Engineer: What is the target, and where does the binder sit on it?

Analyst: The target is a cupin, and the binder is an antibody Fv placed against a patch of strands and loops with both nonpolar and acidic side chains. All structures and effects here are computed predictions, so real binding may differ.

Engineer: This is the target sequence: MSPFIHTDQIESKTLFPGFHARMVHTDGLTIAHFRIEKGCILPLHDHPHEQVSNIIEGTLELTVGEETLACTPGTVVTIPGNTPHSAVALTDCYVIDIFRPVREDYR

And these are the starting antibody chains: VH: QVQLVQSGAEVKKPGASVKVSCKASGYTFILYSMHWVRQAPGQGLEWMGRILPYGGSTKYAPRLQDRVTMTRDTSTSTVYMELSSLRSEDTAVYYCARMVQGQGFDYWGQGTTVTVSS VL: DVVMTQSPLSLPVTLGQPASISCKSSQSLVLRNGSTQLHWFQQRPGQSPRRLIYKVSNRASGVPDRFSGSGSGTDFTLKISRVEAEDVGVYYCMQSVDEVLTFGQGTRLEIK

Here is the predicted structure of the unmutated complex.
């Protein structure tokens, strides 16, 4: 398998209403390129995976534990495993999430 | 307008179980944690635990974790608290309360009286 | 568990006079990000509790400005600048720094 993967070649999956992901899985990581529709909500939840969210386009209001921030492009958000988090897309957003270990539930 | 409406009063014998419901309305149910807090007659508030409604993840007070179970039904926006092996010390008013992360409990249910009598 | 200790437990106050309630925690309530997770609730006779103050000093919506909160670290204070008849009830502090939430014992405020 080529180590070079263009995300345009990856089928988009809708993981939640308005949350569309193109995903790459390695032995240790999941990388998800999210296109998120304005007004859509990621429910308050937790998972054992450590997560890093990178805001590339738009404004995503992200709540991690007890903190909330309207995250703009260039914001990097670190979410430890088992930390409750939620989000509201204030605009259309493009976000790259990295999970460790692999999100098997996303396969 | 946010509302938390709880099920009615219960009278139970020691050793029985009770299941109290809390129906939420007026907000996006899956965005906020739901907590249960009880208050024995003439006593203070005791946190029992919480549930994250989307995935059902729970955390319980260590003193109660062997006897308490919290569940939810997202289709009806309802959370449940079940307490088993009831004792007279479990006689209390049971409240559900919505938490805004980092800002405490902004809305409370009306309370459900549970009486455990021998 | 984080132990929350209130004083006094009973607080008779003359109408129109100030009142002050202390809450002390067994450990710091300050998170790494600098946020202090101390909240105050009021319970009027026969009613459910309601939120008064969150994060030490932020008044909840609809709470009169005669209520104020202050403190840092492990020592916190709720003040009522002029007690009114409707302020009768029990006041609780609560921490949310830990996954296990804990309340103080409560302070019963009465008009003498």
């Amino acid at each position: 398998m080529s180590p070079f993967i263009h995300t345009d070649q990856i089928e988009s999956k809708t993981l939640f209403p308005g949350f569309h992901a193109r995903m790459v899985h390695t032995d240790g990581l999941t990388i998800a390129h999210f296109r998120i529709e304005k007004g859509c909500i990621l429910p308050l939840h937790d998972h054992p995976h450590e997560q890093v969210s990178n805001i590339i386009e738009g404004t995503l209001e992200l709540t991690v534990g007890e903190e909330t921030l309207a995250c703009t492009p260039g914001t990097v958000v670190t979410i430890p495993g088992n930390t409750p988090h939620s989000a509201v897309a204030l605009t259309d957003c493009y976000v790259i999430d990295i999970f460790r270990p692999v999100r098997e539930d996303y396969r | 307008q946010v509302q938390l409406v709880q099920s009615g009063a219960e009278v139970k014998k020691p050793g029985a179980s009770v299941k109290v419901s809390c129906k939420a309305s007026g907000y996006t149910f899956i965005l906020y944690s739901m907590h249960w807090v009880r208050q024995a007659p003439g006593q203070g508030l005791e946190w029992m635990g919480r549930i994250l409604p989307y995935g059902g993840s729970t955390k319980y007070a260590p003193r109660l974790q062997d006897r308490v179970t919290m569940t939810r039904d997202t289709s009806t926006s309802t959370v449940y608290m079940e307490l088993s092996s009831l004792r007279s010390e479990d006689t209390a008013v049971y409240y559900c309360a919505r938490m805004v992360q980092g800002q405490g409990f902004d809305y409370w249910g009306q309370g459900t009286t549970v009486t455990v009598s021998s | 568990d984080v132990v929350m200790t209130q004083s006094p437990l009973s607080l008779p106050v003359t109408l129109g006079q100030p009142a002050s309630i202390s809450c002390k925690s067994s450990q710091s309530l300050v998170l790494r990000n600098g946020s202090t997770q101390l909240h105050w609730f009021q319970q009027r006779p026969g009613q459910s509790p309601r939120r008064l103050i969150y994060k030490v000093s932020n008044r909840a919506s609809g709470v009169p400005d005669r209520f104020s909160g202050s403190g840092s670290g492990t020592d916190f204070t709720l003040k009522i600048s002029r007690v009114e008849a409707e302020d009768v009830g029990v006041y609780y502090c609560m921490q949310s720094v830990d996954e296990v939430l804990t309340f103080g014992q409560g302070t019963r405020l009465e008009i003498k």

How do we refer to their residues?

Analyst: H: marks the binder's heavy chain and L: its light chain, while target residues have no prefix. Numbering is sequential along each chain and follows no antibody scheme. Each mutant is made from the best design so far, the parent, and compared with it.

Engineer: What does H:Arg50Asn do, in CDR-H2?

Analyst: It is predicted to bind worse. The arginine only grazes Asp46 and Pro84, and the asparagine mutant has no reliable placement on the target. A long, positive side chain may suit the acidic Asp46 even with little direct contact. The arginine stays.

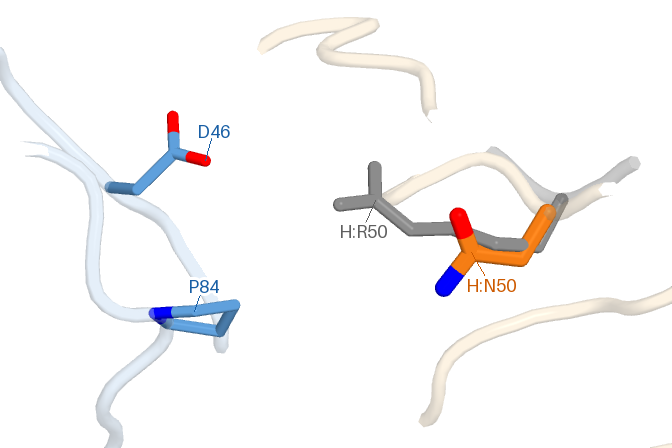
H:Arg50Asn near Asp46 and Pro84, with the old side chain in gray, the new one in orange and target residues in blue. Each close-up shows one of several predicted models, with close polar atoms joined by dashes; the text counts only contacts that most of the models share.

Engineer: How about H:Gln101Leu + L:Gln37Tyr?

Analyst: That mutant scores far below the parent. H:Gln101, in CDR-H3, rests against Thr63 and Gly65 and hydrogen bonds to the Gly65 backbone, while L:Gln37, in CDR-L1, lies against Glu66. Leucine's side chain cannot make that bond, and tyrosine needs more room. Either could matter, but the mutant's structure is too uncertain to say.

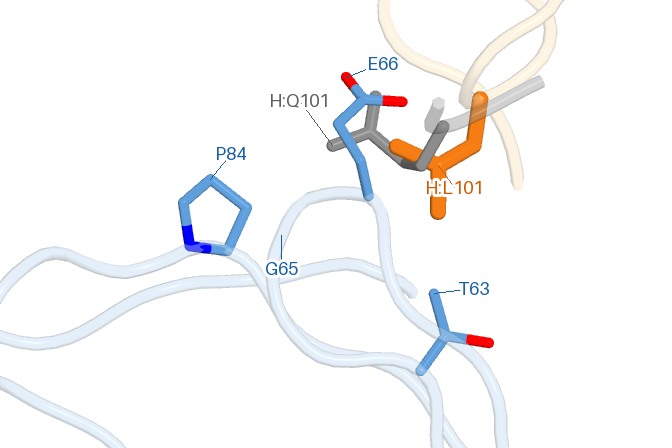
H:Gln101Leu with target residues Thr63, Gly65, Glu66 and Pro84.

Engineer: And H:Ile30Phe + H:Leu52Met?

Analyst: The predicted effect is strongly negative. H:Ile30, in CDR-H1, leans on Pro43 and shares a backbone hydrogen bond with Leu44. H:Leu52, in CDR-H2, nestles against Leu44, His45, Asp46 and Pro84. Both replacements are still hydrophobic, yet no dependable arrangement emerges, which suggests that shape matters at one or both positions.

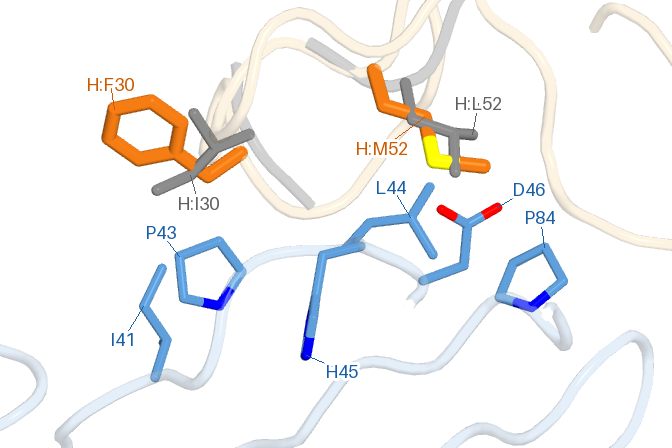
H:Ile30Phe + H:Leu52Met beside Ile41, Pro43, Leu44, His45, Asp46 and Pro84.

Engineer: What happens with H:Ser33Arg + H:Gly102Arg?

Analyst: Predicted affinity falls sharply. H:Ser33, in CDR-H1, just brushes Leu44, and H:Gly102, in CDR-H3, just brushes Glu66. The mutant cannot be placed with confidence. Positive charge might seem suited to an acidic surface, but arginine may simply be too big for at least one of these spots.

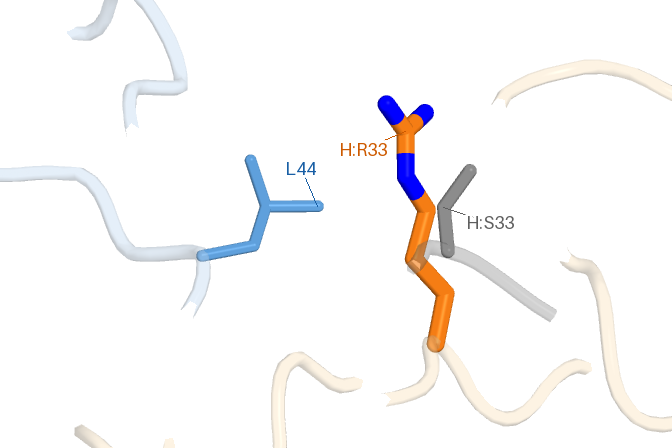
H:Ser33Arg next to the target's Leu44.

Engineer: What about L:Leu31His, in CDR-L1?

Analyst: It is predicted to destabilize the complex severely. The leucine lies against Glu66, and with histidine the binding geometry becomes uncertain. Glutamate has a nonpolar stem behind its charged tip, and leucine may cover that better than a flat, polar ring does.

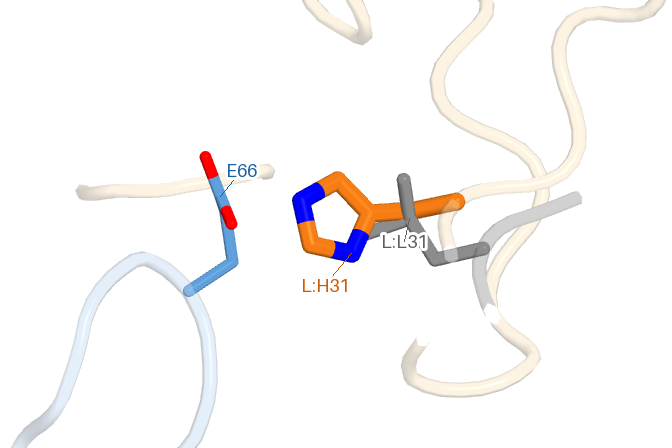
L:Leu31His beside the target's Glu66.

Engineer: And one position along, L:Arg32Ser?

Analyst: This mutant is predicted to bind better, and it becomes the parent. The arginine has no lasting contact with the target, whereas serine hydrogen bonds to Glu67. A short hydroxyl side chain in the right place seems to be worth more than a flexible positive one without a steady partner.

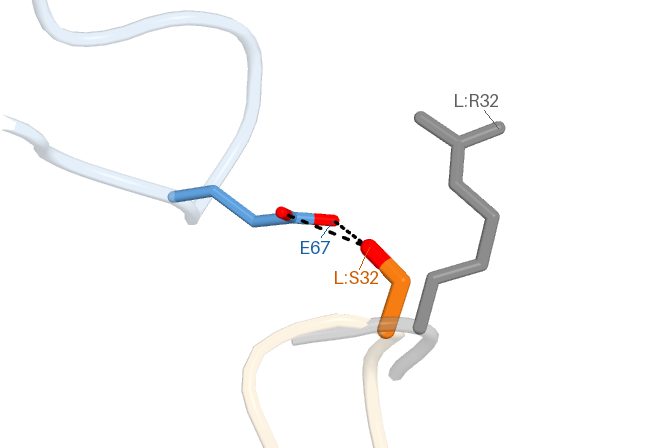
L:Arg32Ser near Glu67, with the old binder laid onto the new pose.

Engineer: With that serine in place, what does L:Leu31Asn do?

Analyst: Predicted affinity falls. In this parent the leucine touches both Glu66 and Glu67. Asparagine trades that packing for a hydrogen bond to Glu66, and H:Gln101 loses both its own bond to Glu66 and its contact with Leu44. The new bond apparently does not repay those losses, so the leucine stays.

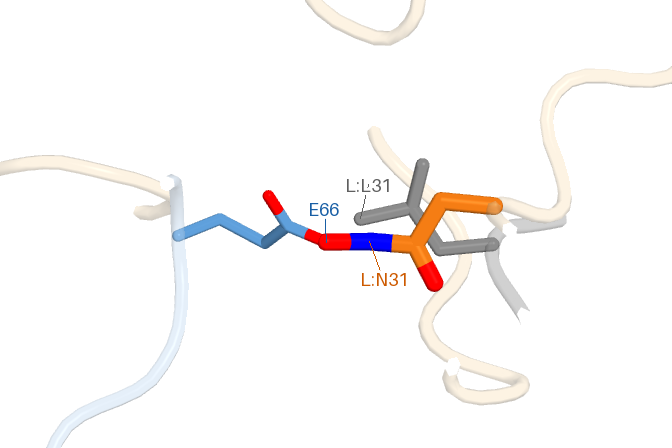
L:Leu31Asn near Glu66, with the old binder laid onto the new pose.

Engineer: How does H:Ser57Tyr + L:Leu31Ile fare?

Analyst: It is predicted to bind much worse. H:Ser57, in CDR-H2, hydrogen bonds to Asp46, and tyrosine would carry its hydroxyl much farther out. Isoleucine branches closer to the backbone than leucine, which could alter the fit against Glu66 and Glu67. The mutant has no trustworthy structure, and neither swap can be singled out.

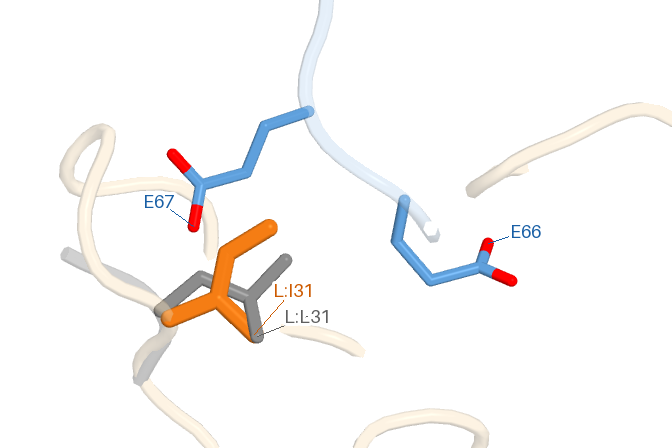
L:Leu31Ile near Glu66 and Glu67, with the mutant laid onto the parent's pose.

Engineer: What of H:Leu31Val + L:Leu31Asn?

Analyst: The pair scores far below the parent. H:Leu31, in CDR-H1, covers the nonpolar Ile41 and Pro43, while L:Leu31 covers Glu66 and Glu67. The new contacts are uncertain. The light-chain swap alone costs less on this same parent, so valine probably adds to the damage, perhaps through its shorter reach.

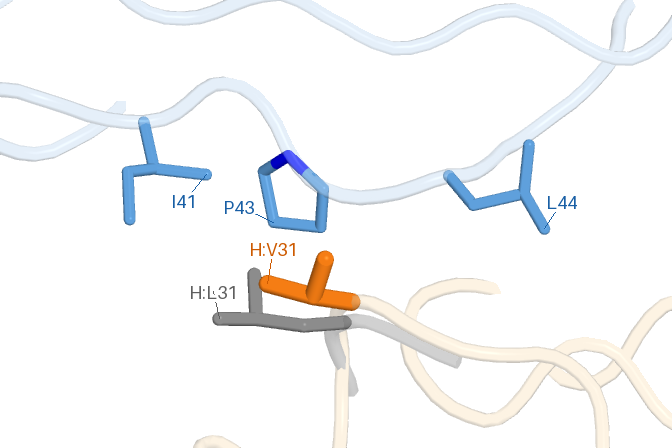
H:Leu31Val with target residues Ile41, Pro43 and Leu44.

Engineer: And H:Gly102Pro + L:Ser32Gly?

Analyst: Together they are predicted to destabilize the complex greatly. In the parent, the H:Gly102 backbone hydrogen bonds to Glu66, and L:Ser32 bonds to Glu67. Proline has no backbone NH to donate and glycine has no hydroxyl, so both bonds are plausibly at risk. No clear placement is available to confirm that, and the two effects are not separated.

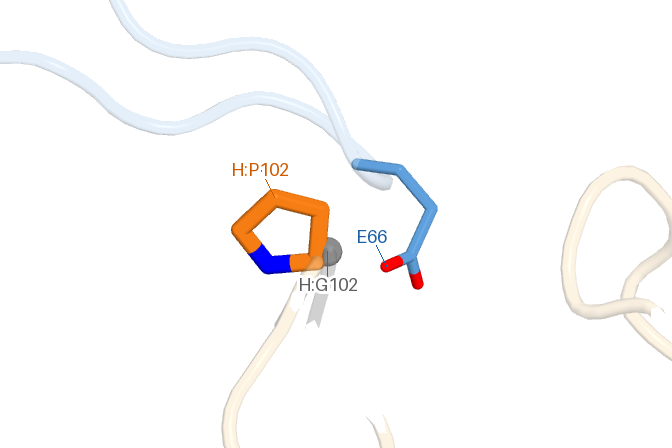
H:Gly102Pro near Glu66, with the mutant laid onto the parent's pose.

Engineer: What does H:Ser33Leu do?

Analyst: Its predicted effect is strongly negative. Serine only skims Leu44, and although leucine might be expected to add hydrophobic contact there, the mutant finds no convincing fit. The likely reading is that this position has little room, which also agrees with the earlier mutant carrying arginine here.

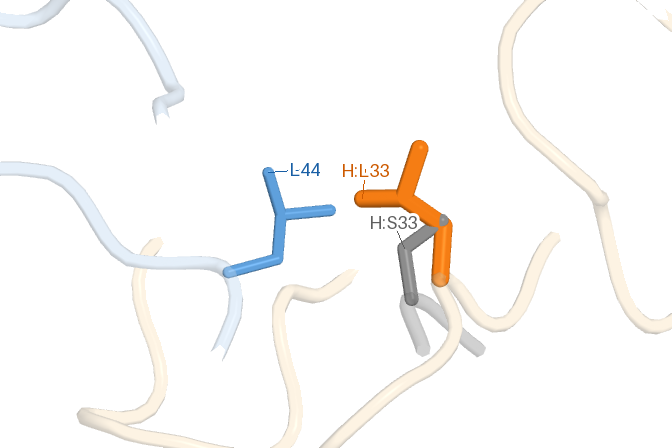
H:Ser33Leu next to the target's Leu44.

Engineer: How about H:Gln101Leu by itself?

Analyst: Predicted affinity falls steeply. In this parent the glutamine touches Leu44 and hydrogen bonds to both the Gly65 backbone and Glu66. Leucine is similar in size but has no amide, and its position in the complex is unresolved. That points to the polar tip as the important part of this side chain.

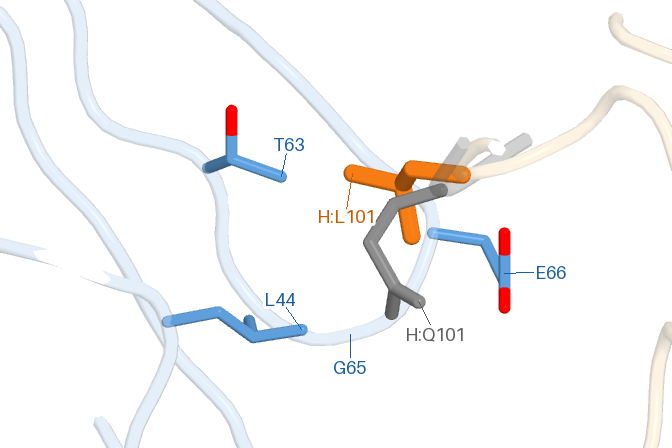
H:Gln101Leu among Leu44, Thr63, Gly65 and Glu66.

Engineer: And H:Leu52Asn?

Analyst: That mutant is predicted to bind far worse. The leucine spans Leu44, His45, Asp46 and Pro84, whereas asparagine gives no reliable complex. A smaller, polar side chain probably fills this patch poorly and is costly to take out of water. The earlier pair containing methionine hints that being hydrophobic may not be enough either.

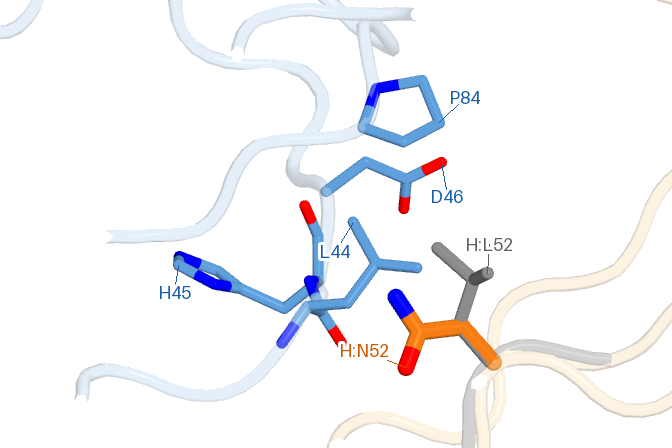
H:Leu52Asn near Leu44, His45, Asp46 and Pro84, with the mutant laid onto the parent's pose.

Engineer: What happens with H:Leu31Gly?

Analyst: It scores below the parent. Removing the side chain gives up the packing against Ile41 and Pro43 and leaves only a faint touch on Leu44. As with the mutant carrying valine here, the inference is that leucine's reach helps cover this nonpolar surface.

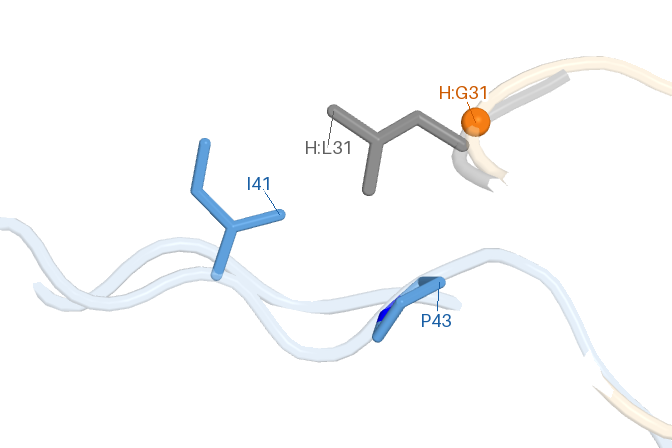
H:Leu31Gly beside Ile41 and Pro43.

Engineer: What about H:Met99Lys, in CDR-H3?

Analyst: Predicted affinity rises sharply, and this mutant becomes the parent. Methionine hardly reaches Glu66, while lysine forms a salt bridge with it. Both side chains are long and unbranched, so lysine probably fits much the same space while bringing a positive charge to the carboxylate.

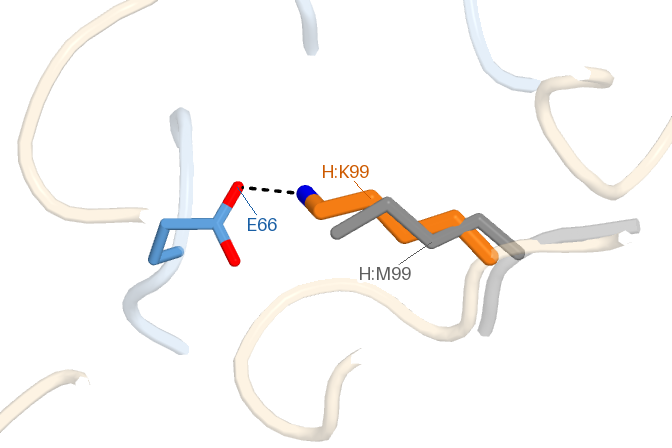
H:Met99Lys beside the target's Glu66.

Engineer: How does L:Gln37Ile + L:Ser96Thr fare?

Analyst: The predicted effect is positive, and both swaps are carried forward. Isoleucine lies against Glu66, as the glutamine does before the swap. In CDR-L3, threonine hydrogen bonds to Glu66, which serine scarcely contacts. The added bond is a plausible contributor, but isoleucine may also improve the fit, so the credit belongs to the pair.

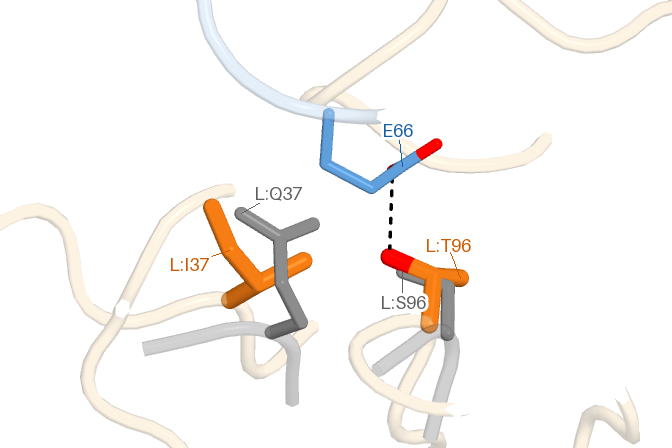
L:Gln37Ile + L:Ser96Thr around the target's Glu66.

Engineer: And H:Gln101Leu on this parent?

Analyst: It is predicted to bind much worse. Glutamine touches Leu44 and Thr63 and hydrogen bonds to the Gly65 backbone and Glu66, while leucine keeps only the Thr63 contact. L:Ile37 also loses its packing against Glu66, and L:Thr96 its bond to it. The glutamine therefore appears to help hold the arrangement around Glu66 together, and it stays.

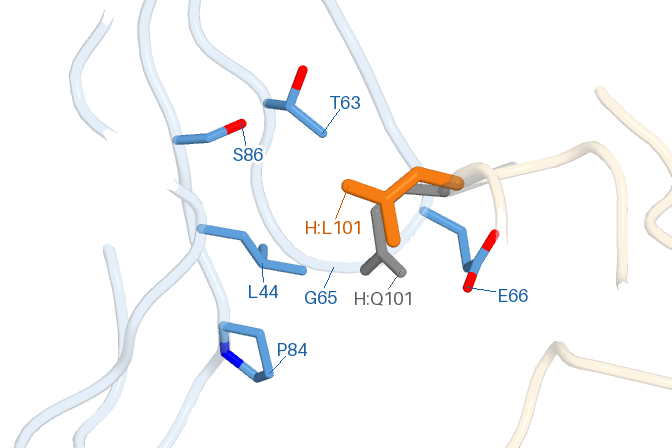
H:Gln101Leu with Leu44, Thr63, Gly65, Glu66, Pro84 and Ser86.

Engineer: Which design is best overall?

Analyst: The one carrying H:Met99Lys + L:Arg32Ser + L:Gln37Ile + L:Ser96Thr. It scores far above the starting design, and its interface is predicted with confidence. Its chains are: VH: QVQLVQSGAEVKKPGASVKVSCKASGYTFILYSMHWVRQAPGQGLEWMGRILPYGGSTKYAPRLQDRVTMTRDTSTSTVYMELSSLRSEDTAVYYCARKVQGQGFDYWGQGTTVTVSS VL: DVVMTQSPLSLPVTLGQPASISCKSSQSLVLSNGSTILHWFQQRPGQSPRRLIYKVSNRASGVPDRFSGSGSGTDFTLKISRVEAEDVGVYYCMQTVDEVLTFGQGTRLEIK

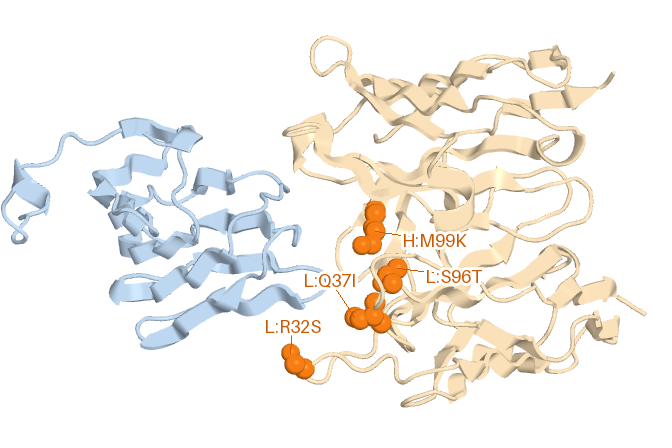
The whole final complex, with the target in pale blue, the binder in pale orange and side chains that differ from the start as orange spheres.

Engineer: So what does this target want from a binder?

Analyst: The predictions favor surrounding Glu66 from both chains. H:Lys99 supplies the opposite charge, H:Gln101, L:Thr96 and the H:Gly102 backbone supply hydrogen bonds, and L:Leu31 and L:Ile37 provide aliphatic packing. The amide of H:Gln101 also holds the Gly65 backbone. Next door, Glu67 takes hydrogen bonds from the small L:Ser32 and the backbone of L:Asn33.

On the other part of the site, they favor well-fitted hydrophobic side chains: H:Ile30 on Pro43, H:Leu31 on Ile41 and Pro43, and H:Leu52 across Leu44, His45, Asp46 and Pro84. H:Tyr54 lies against Phe16, Pro43 and His45, though no swap tests it. Asp46 is met by a salt bridge from H:Arg50 and a hydrogen bond from H:Ser57.

Single swaps argue against adding bulk at H:Ser33, putting polar side chains in place of L:Leu31 or H:Leu52, stripping the side chain from H:Leu31, and giving up the charge of H:Arg50 or the amide of H:Gln101. Replacing H:Ile30, H:Ser57 or H:Gly102 also looks risky, though that evidence comes only from pairs. Positive charge is favored where it reaches a carboxylate, and elsewhere the predictions give no reason to add it.